# Reading a nanobody interface on a minor tail protein

An aspartate sat on a strand of the target, a minor tail protein, and offered a binder two things at once: a charged side chain and an exposed stretch of backbone. The starting nanobody engaged both. Every structure and change in binding that we will discuss was computed, not measured.

The target sequence: MAGAADAFKIAAVEAIGALGGLISLHSGDPGTTGANEISGGSYSRLTTTWGSGAIVSGGPNNGKARIVGSTLQFNVPGGTSISYYSVRASNGTFLYARPLTPGVTLNADGVVDVTPEHVYDLETS

The starting nanobody: QWQLVESGGGLVQAGGSLRLSCTASGRLSDINAVGWYRQTAGNEREWVAYITIDGVTRYADSVKGRFTISRDNAKNTVYLQMNSLKPEDTAVYYCAASRALIAQWGSEALYDSWGQGTPVTVSS

Folding the sequences together gives this model.
């Protein structure tokens, strides 16, 4: 069965991480422009530090390469729903978004911890 | 899906210590957060602590300074070290695991898998 070597997958996911690590939270689909970012209170974008890529053993991502960012603590105003996060270059330029399933809704001002990740495999089917 | 097994519960006198263990049948590397909850008869389940895959720990105010959550990836296990136990800590303790990339303490909806519980009794 054709596929990709572990070293190739690790290099690919690390290259994706190298594009940026500035994280924003969104109440709806950010599209390709970063739409629907939450606002208010003490909310601000935070920067994750990506770790090294590794091959996942077990579970639904078995054999894929994964990179994990340092956990970020966001202040989020009450009445806010969070269903996506976006990854941005350090200058704020939108790069891509990830859905949070399930997301969260805060009834009062609060704190959430977000651990960004990217999982990569060569698409084969 | 992961199967979670709690152990380490039992009877202890006030002021004593117990260490609870939560062992997963899968690798913890696929789990972004593991939490401990407790429940007394007739009451809602109460959040106790959680730990993220990056090692960030959070605690309920009622246990802060007395309980410590930790993880051992080699043993695929999360521990809850409970010190200075009080009769009010008497409960069934549950561990729960989540692959969600977002964690909010107290939110049971974020957890995909729950253990069966281990009872802890603290006598005065």

Numbering ran sequentially along each chain, without an antibody scheme. That aspartate, target D113, met binder Y50 and R58 from CDR2 and the backbone of binder A103 from CDR3. Each variant was made from the current lead, the best design up to that point, and compared with it.

## D30->R

The D30->R variant showed far poorer predicted binding. In CDR1, binder D30 had only grazed target V56, G58 and G59, and with arginine the complex could not be placed reliably. A long, positive side chain may have suited this spot badly, but there were no trustworthy contacts to confirm it. The starting design remained the lead.

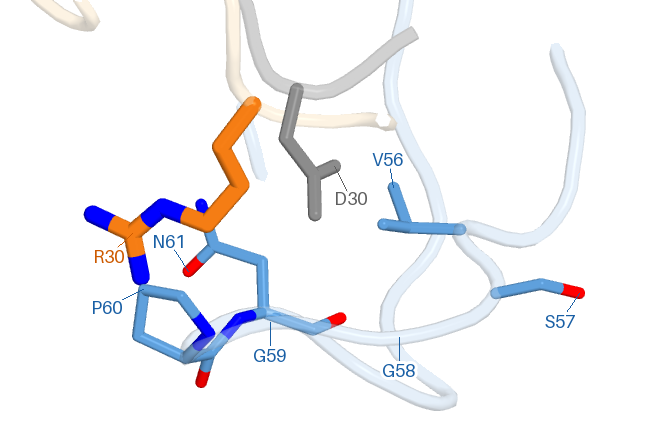
D30->R laid onto the earlier pose near target V56, G58 and G59, with the old side chain gray, the new one orange and target residues blue. The close-ups each come from a single predicted structure, whose polar contacts are dashed; the text goes by what most predictions agree on, which may be fewer bonds.

## T52->L

The predicted affinity of the T52->L variant came out far ahead of the current lead. Binder T52, in CDR2, had hydrogen-bonded to target T71, whereas leucine rested against both T71 and D113. Binder D54 gained a hydrogen bond to T71 and left target S70, while binder N32 lost its bond to target R66. Covering this surface was apparently worth more than threonine's polar contact. This variant became the lead.

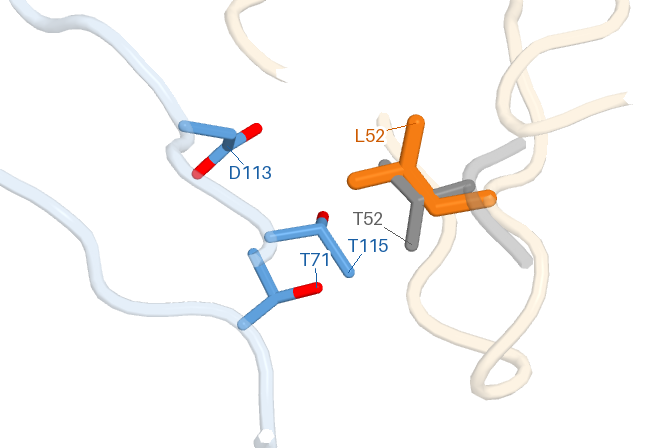
T52->L with target T71, D113 and T115.

## W105->R

With W105->R present, the binder's modelled hold on the target tightened. The CDR3 tryptophan had donated a hydrogen bond to target D113, yet arginine found no lasting partner, so the contacts did not explain the gain. A positive charge near that aspartate may have helped from a distance. The mutation was carried forward with L52.

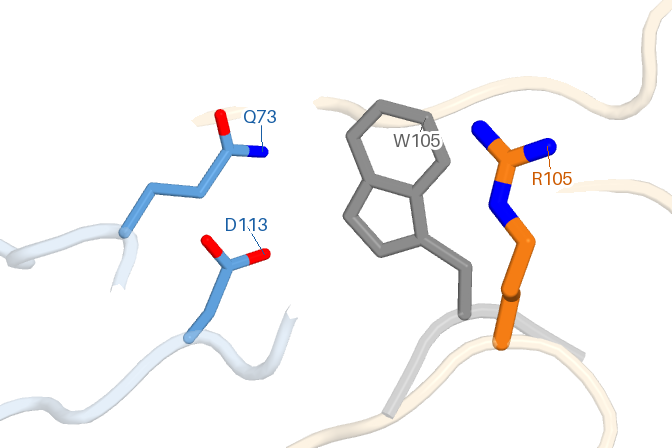
W105->R with target Q73 and D113.

## A103->L

For A103->L, the computation gave essentially unaltered binding. This CDR3 position bonded to target D113 backbone to backbone, which leucine did as well as alanine. Binder R58 and R105 gained hydrogen bonds to target Q73, and R105 a salt bridge to D113, while binder Q104 slipped off target V112. The rearrangement brought no net benefit, and alanine stayed.

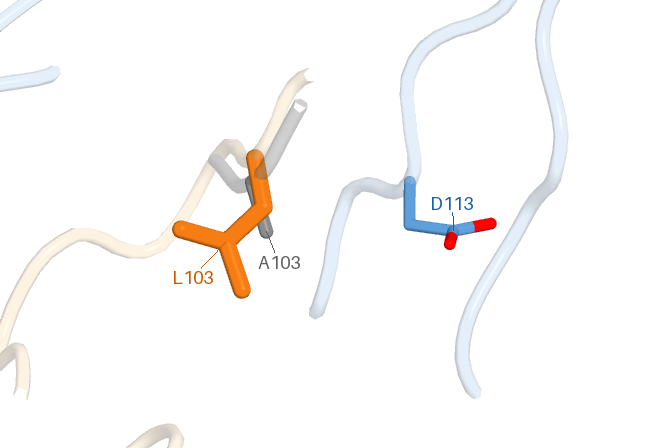
A103->L with target D113.

## L101->N

When the binder underwent L101->N, its complex was predicted to form about as readily. Binder L101, in CDR3, had lain against target Y85 and E117 and paired its backbone with target T115. Asparagine lost Y85, kept the rest and added a hydrogen bond to the T115 backbone, plausibly an even trade. The lead did not change.

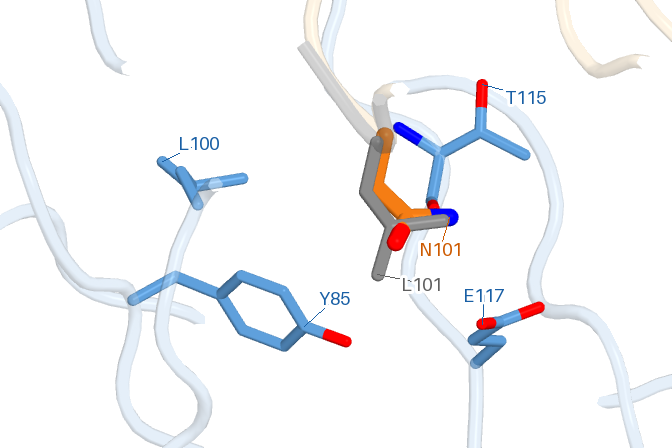
L101->N with target Y85, T115 and E117.

## L110->D

The L110->D variant showed much poorer binding in the model. Binder L110, late in CDR3, had nestled against target P102 and V104, but aspartate merely brushed them and G103. A new hydrogen bond from binder R58 to target Q73 did not compensate. The likely costs were lost hydrophobic packing and a charge left beside nonpolar side chains. Leucine was retained.

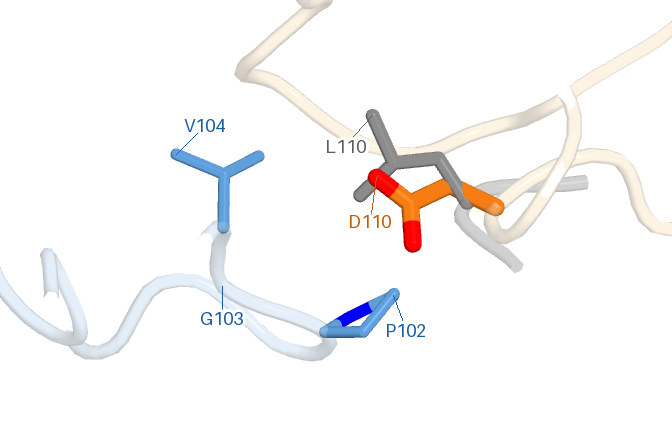
L110->D with target P102, G103 and V104.

## L101->G

Set against the current lead, the L101->G variant came out behind in predicted affinity. Glycine preserved the backbone bond to target T115, and binder N32 gained a bond to that residue, but the packing against target Y85 and E117 vanished. Glycine also frees the backbone, which may have made this stretch of CDR3 costlier to hold in place. The variant was set aside.

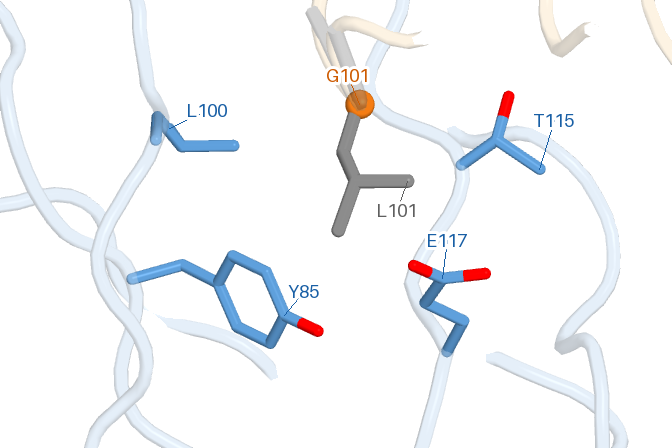
L101->G with target Y85, T115 and E117.

## D30->L

With D30->L in place, the binder's grip was expected to stay about the same. The CDR1 aspartate had skimmed target V56, G58, G59 and R66, and leucine settled against G58. The negative charge therefore seemed dispensable, which suggested that arginine's trouble had come from its own length or charge, perhaps because target R66 lay nearby. The lead kept D30.

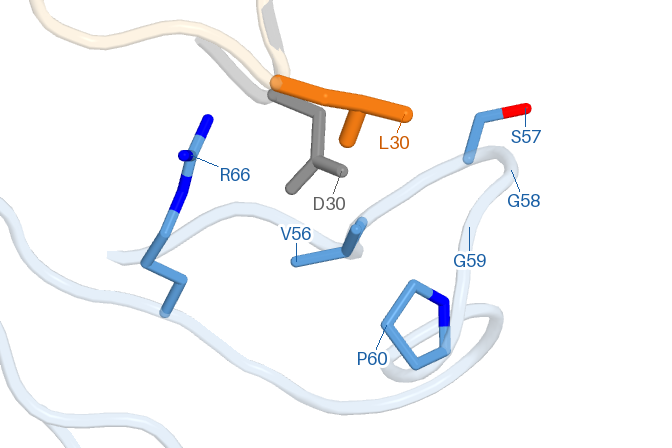
D30->L with target V56, G58, G59 and R66.

## A103->F

Computed binding for A103->F was about unaltered. The backbone bond to target D113 survived again, binder R58 gained a bond to target Q73, and binder Q104 lost touch with target V112. Since alanine, leucine and phenylalanine fared alike, this position appeared to work through its main chain. The mutation was not kept.

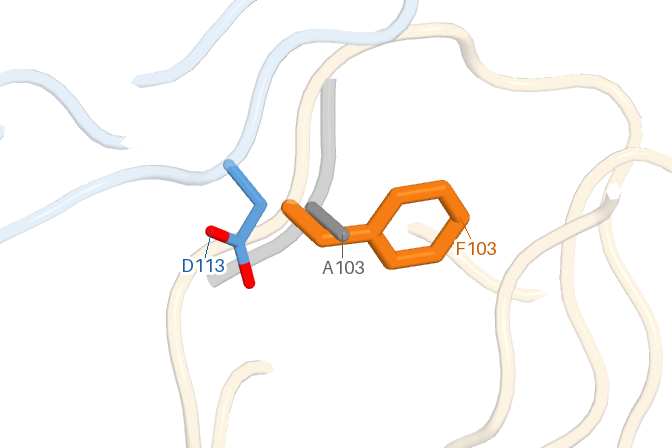
A103->F with target D113.

## S107->N

Once the binder carried S107->N, the complex was predicted to form more readily. Serine at this CDR3 position had made no persistent contact, and asparagine only just reached target V104. So faint a touch hardly explained the improvement, although an effect on the loop's shape was possible. The variant became the current lead, now carrying L52, R105 and N107.

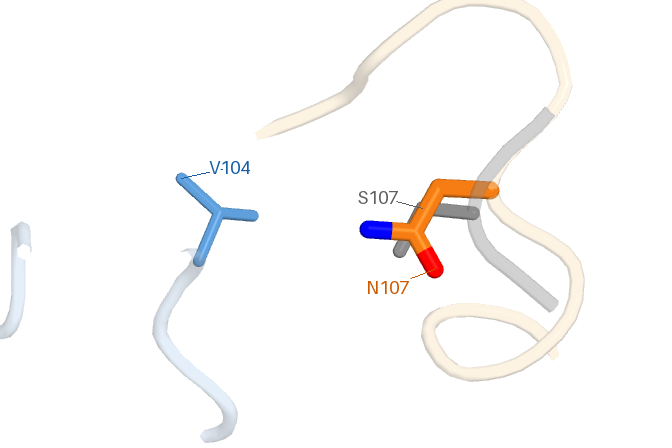
S107->N with target V104.

## L101->N again

Made on this new lead, the L101->N variant again showed essentially unchanged predicted binding. Here binder L101 had leaned on target E117, with no steady packing against Y85. Asparagine maintained the E117 contact and the backbone pairing with target T115, and added its hydrogen bond to the T115 backbone. An exposed hydrogen bond often just replaces one to water, which might explain the lack of gain. Leucine stayed.

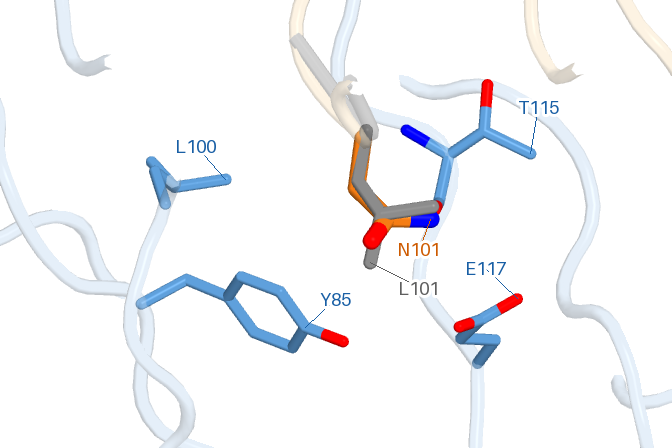
L101->N with target Y85, L100, T115 and E117.

## D54->T

The modelled affinity of the D54->T variant came out roughly even with the current lead. Binder D54, in CDR2, had pressed against target T71 and hydrogen-bonded to both its backbone and its side chain. Threonine retained only the side-chain bond, so a small, neutral polar residue seemed sufficient here. The lead kept aspartate.

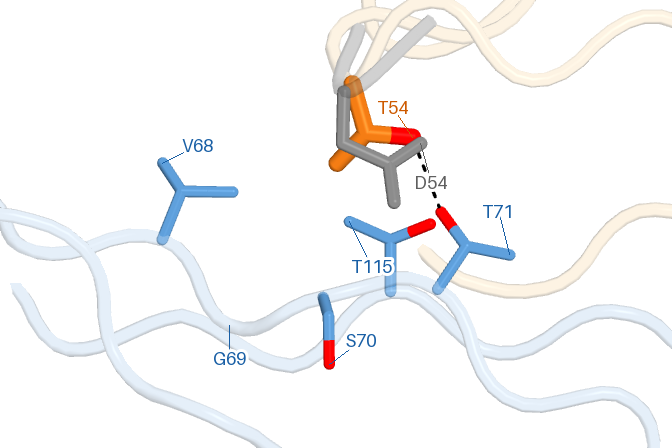
D54->T with target V68, G69, S70 and T71.

## A100->L

With A100->L present, the binder's predicted hold loosened. Binder A100, in CDR3, had scarcely reached target T101 and P102. Leucine made real contact with P102, but binder I102 lost its packing against target I82. The added bulk may have nudged I102 out of its best fit among the target's hydrophobic residues. Alanine was retained.

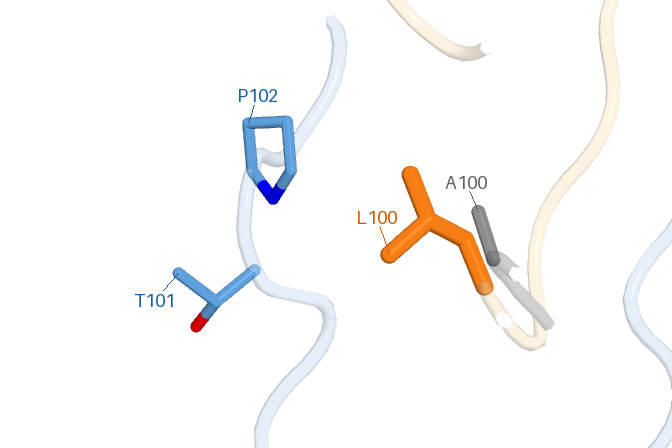
A100->L with target T101 and P102.

## L52->Y

For L52->Y, the computation gave far weaker binding. Like leucine, tyrosine lay against target T71 and D113. It also hydrogen-bonded to D113, and binder N32 gained packing and a hydrogen bond at target T115. However, binder Y50 lost its own bond to D113. The large ring probably disturbed the CDR2 arrangement around the aspartate, though the contacts alone did not account for so large a drop. L52 stayed.

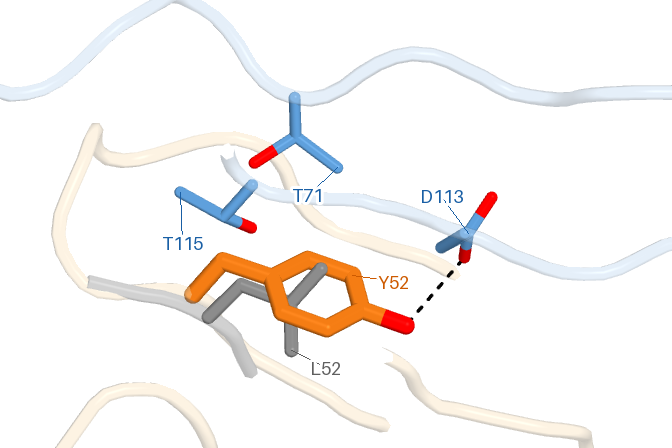
L52->Y with target T71, D113 and T115.

## I53->R

When the binder underwent I53->R, its complex was expected to form about as readily as before. Binder I53, in CDR2, had sat at the fringe of target R66, V68 and T115. Arginine packed against V68 and T115 and made a salt bridge with target E117, but also brought its charge close to R66. Attraction and repulsion may have cancelled, and the lead was unchanged.

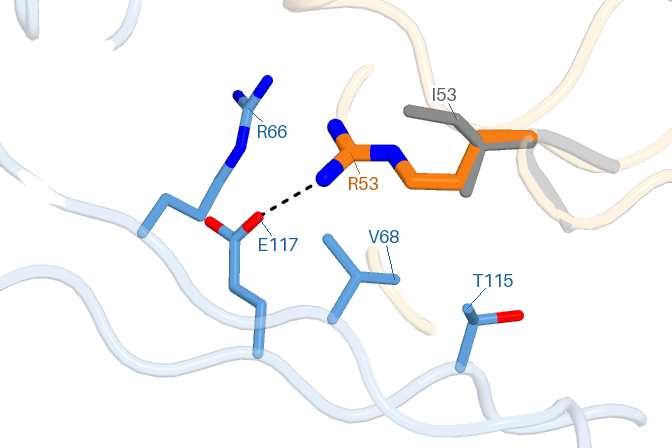
I53->R with target R66, V68, T115 and E117.

## L101->A

The L101->A variant showed about the same predicted binding. Alanine gave up the contact with target E117 and kept the backbone bond to target T115. Although the lead had changed since the glycine variant, this suggested that glycine's penalty owed more to flexibility than to lost bulk. The mutation was not adopted.

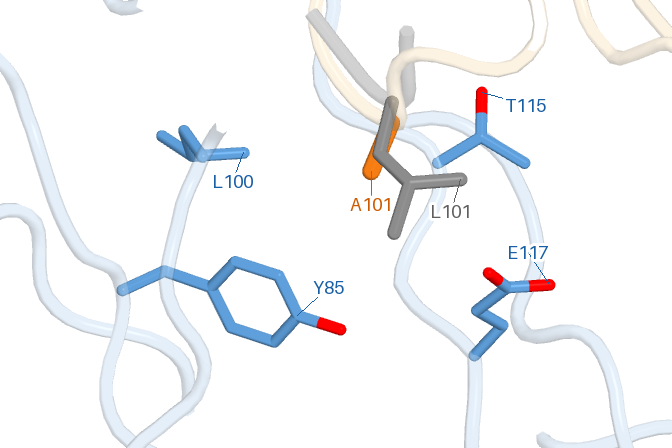
L101->A with target Y85, T115 and E117.

## The overall lead and what the target asked of it

The best design of the series combined T52->L, W105->R and S107->N, and it was predicted to bind far better than the start, with a confidently modelled interface.

Its sequence: QWQLVESGGGLVQAGGSLRLSCTASGRLSDINAVGWYRQTAGNEREWVAYILIDGVTRYADSVKGRFTISRDNAKNTVYLQMNSLKPEDTAVYYCAASRALIAQRGNEALYDSWGQGTPVTVSS

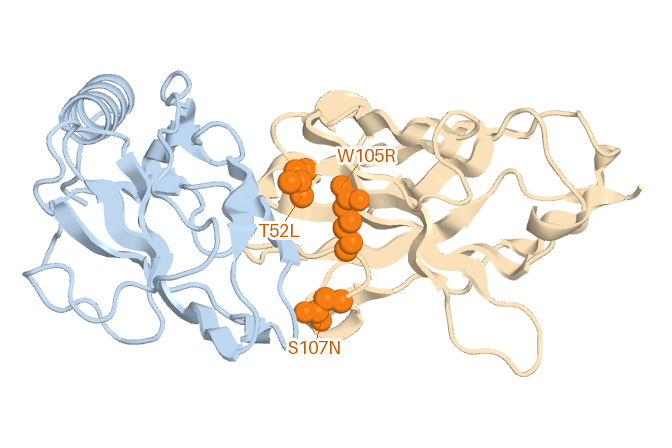
The whole final complex, with the target pale blue, the binder pale orange and the side chains that differ from the start as orange spheres.

So what did the predictions favor? Around target D113 and T71, they favored a CDR2 that mixed polar partners with a medium-sized aliphatic side chain. Binder Y50 supplied a hydrogen bond, R58 a salt bridge, and L52 and V56 the packing, while either aspartate or threonine served at 54. Binder R27 and S29, in CDR1, added contacts with target S57 and R66.

In CDR3, the favored design paired the backbones of binder 101 and 103 with target T115 and D113, and both positions accepted varied side chains. Binder I102, never itself mutated, sat among target I82, L100, V104, V112 and V114, and a hydrophobic binder L110 covered target P102 and V104. Arginine at binder 105 and asparagine at 107 were preferred for reasons the contacts left open.

On the binder, the predictions argued against arginine at 30, tyrosine at 52, added bulk at 100, glycine at 101 and aspartate at 110. Above all, they favored keeping the hydrophobic packing and the bonds around target D113 intact over gaining a new contact at a neighbor's expense.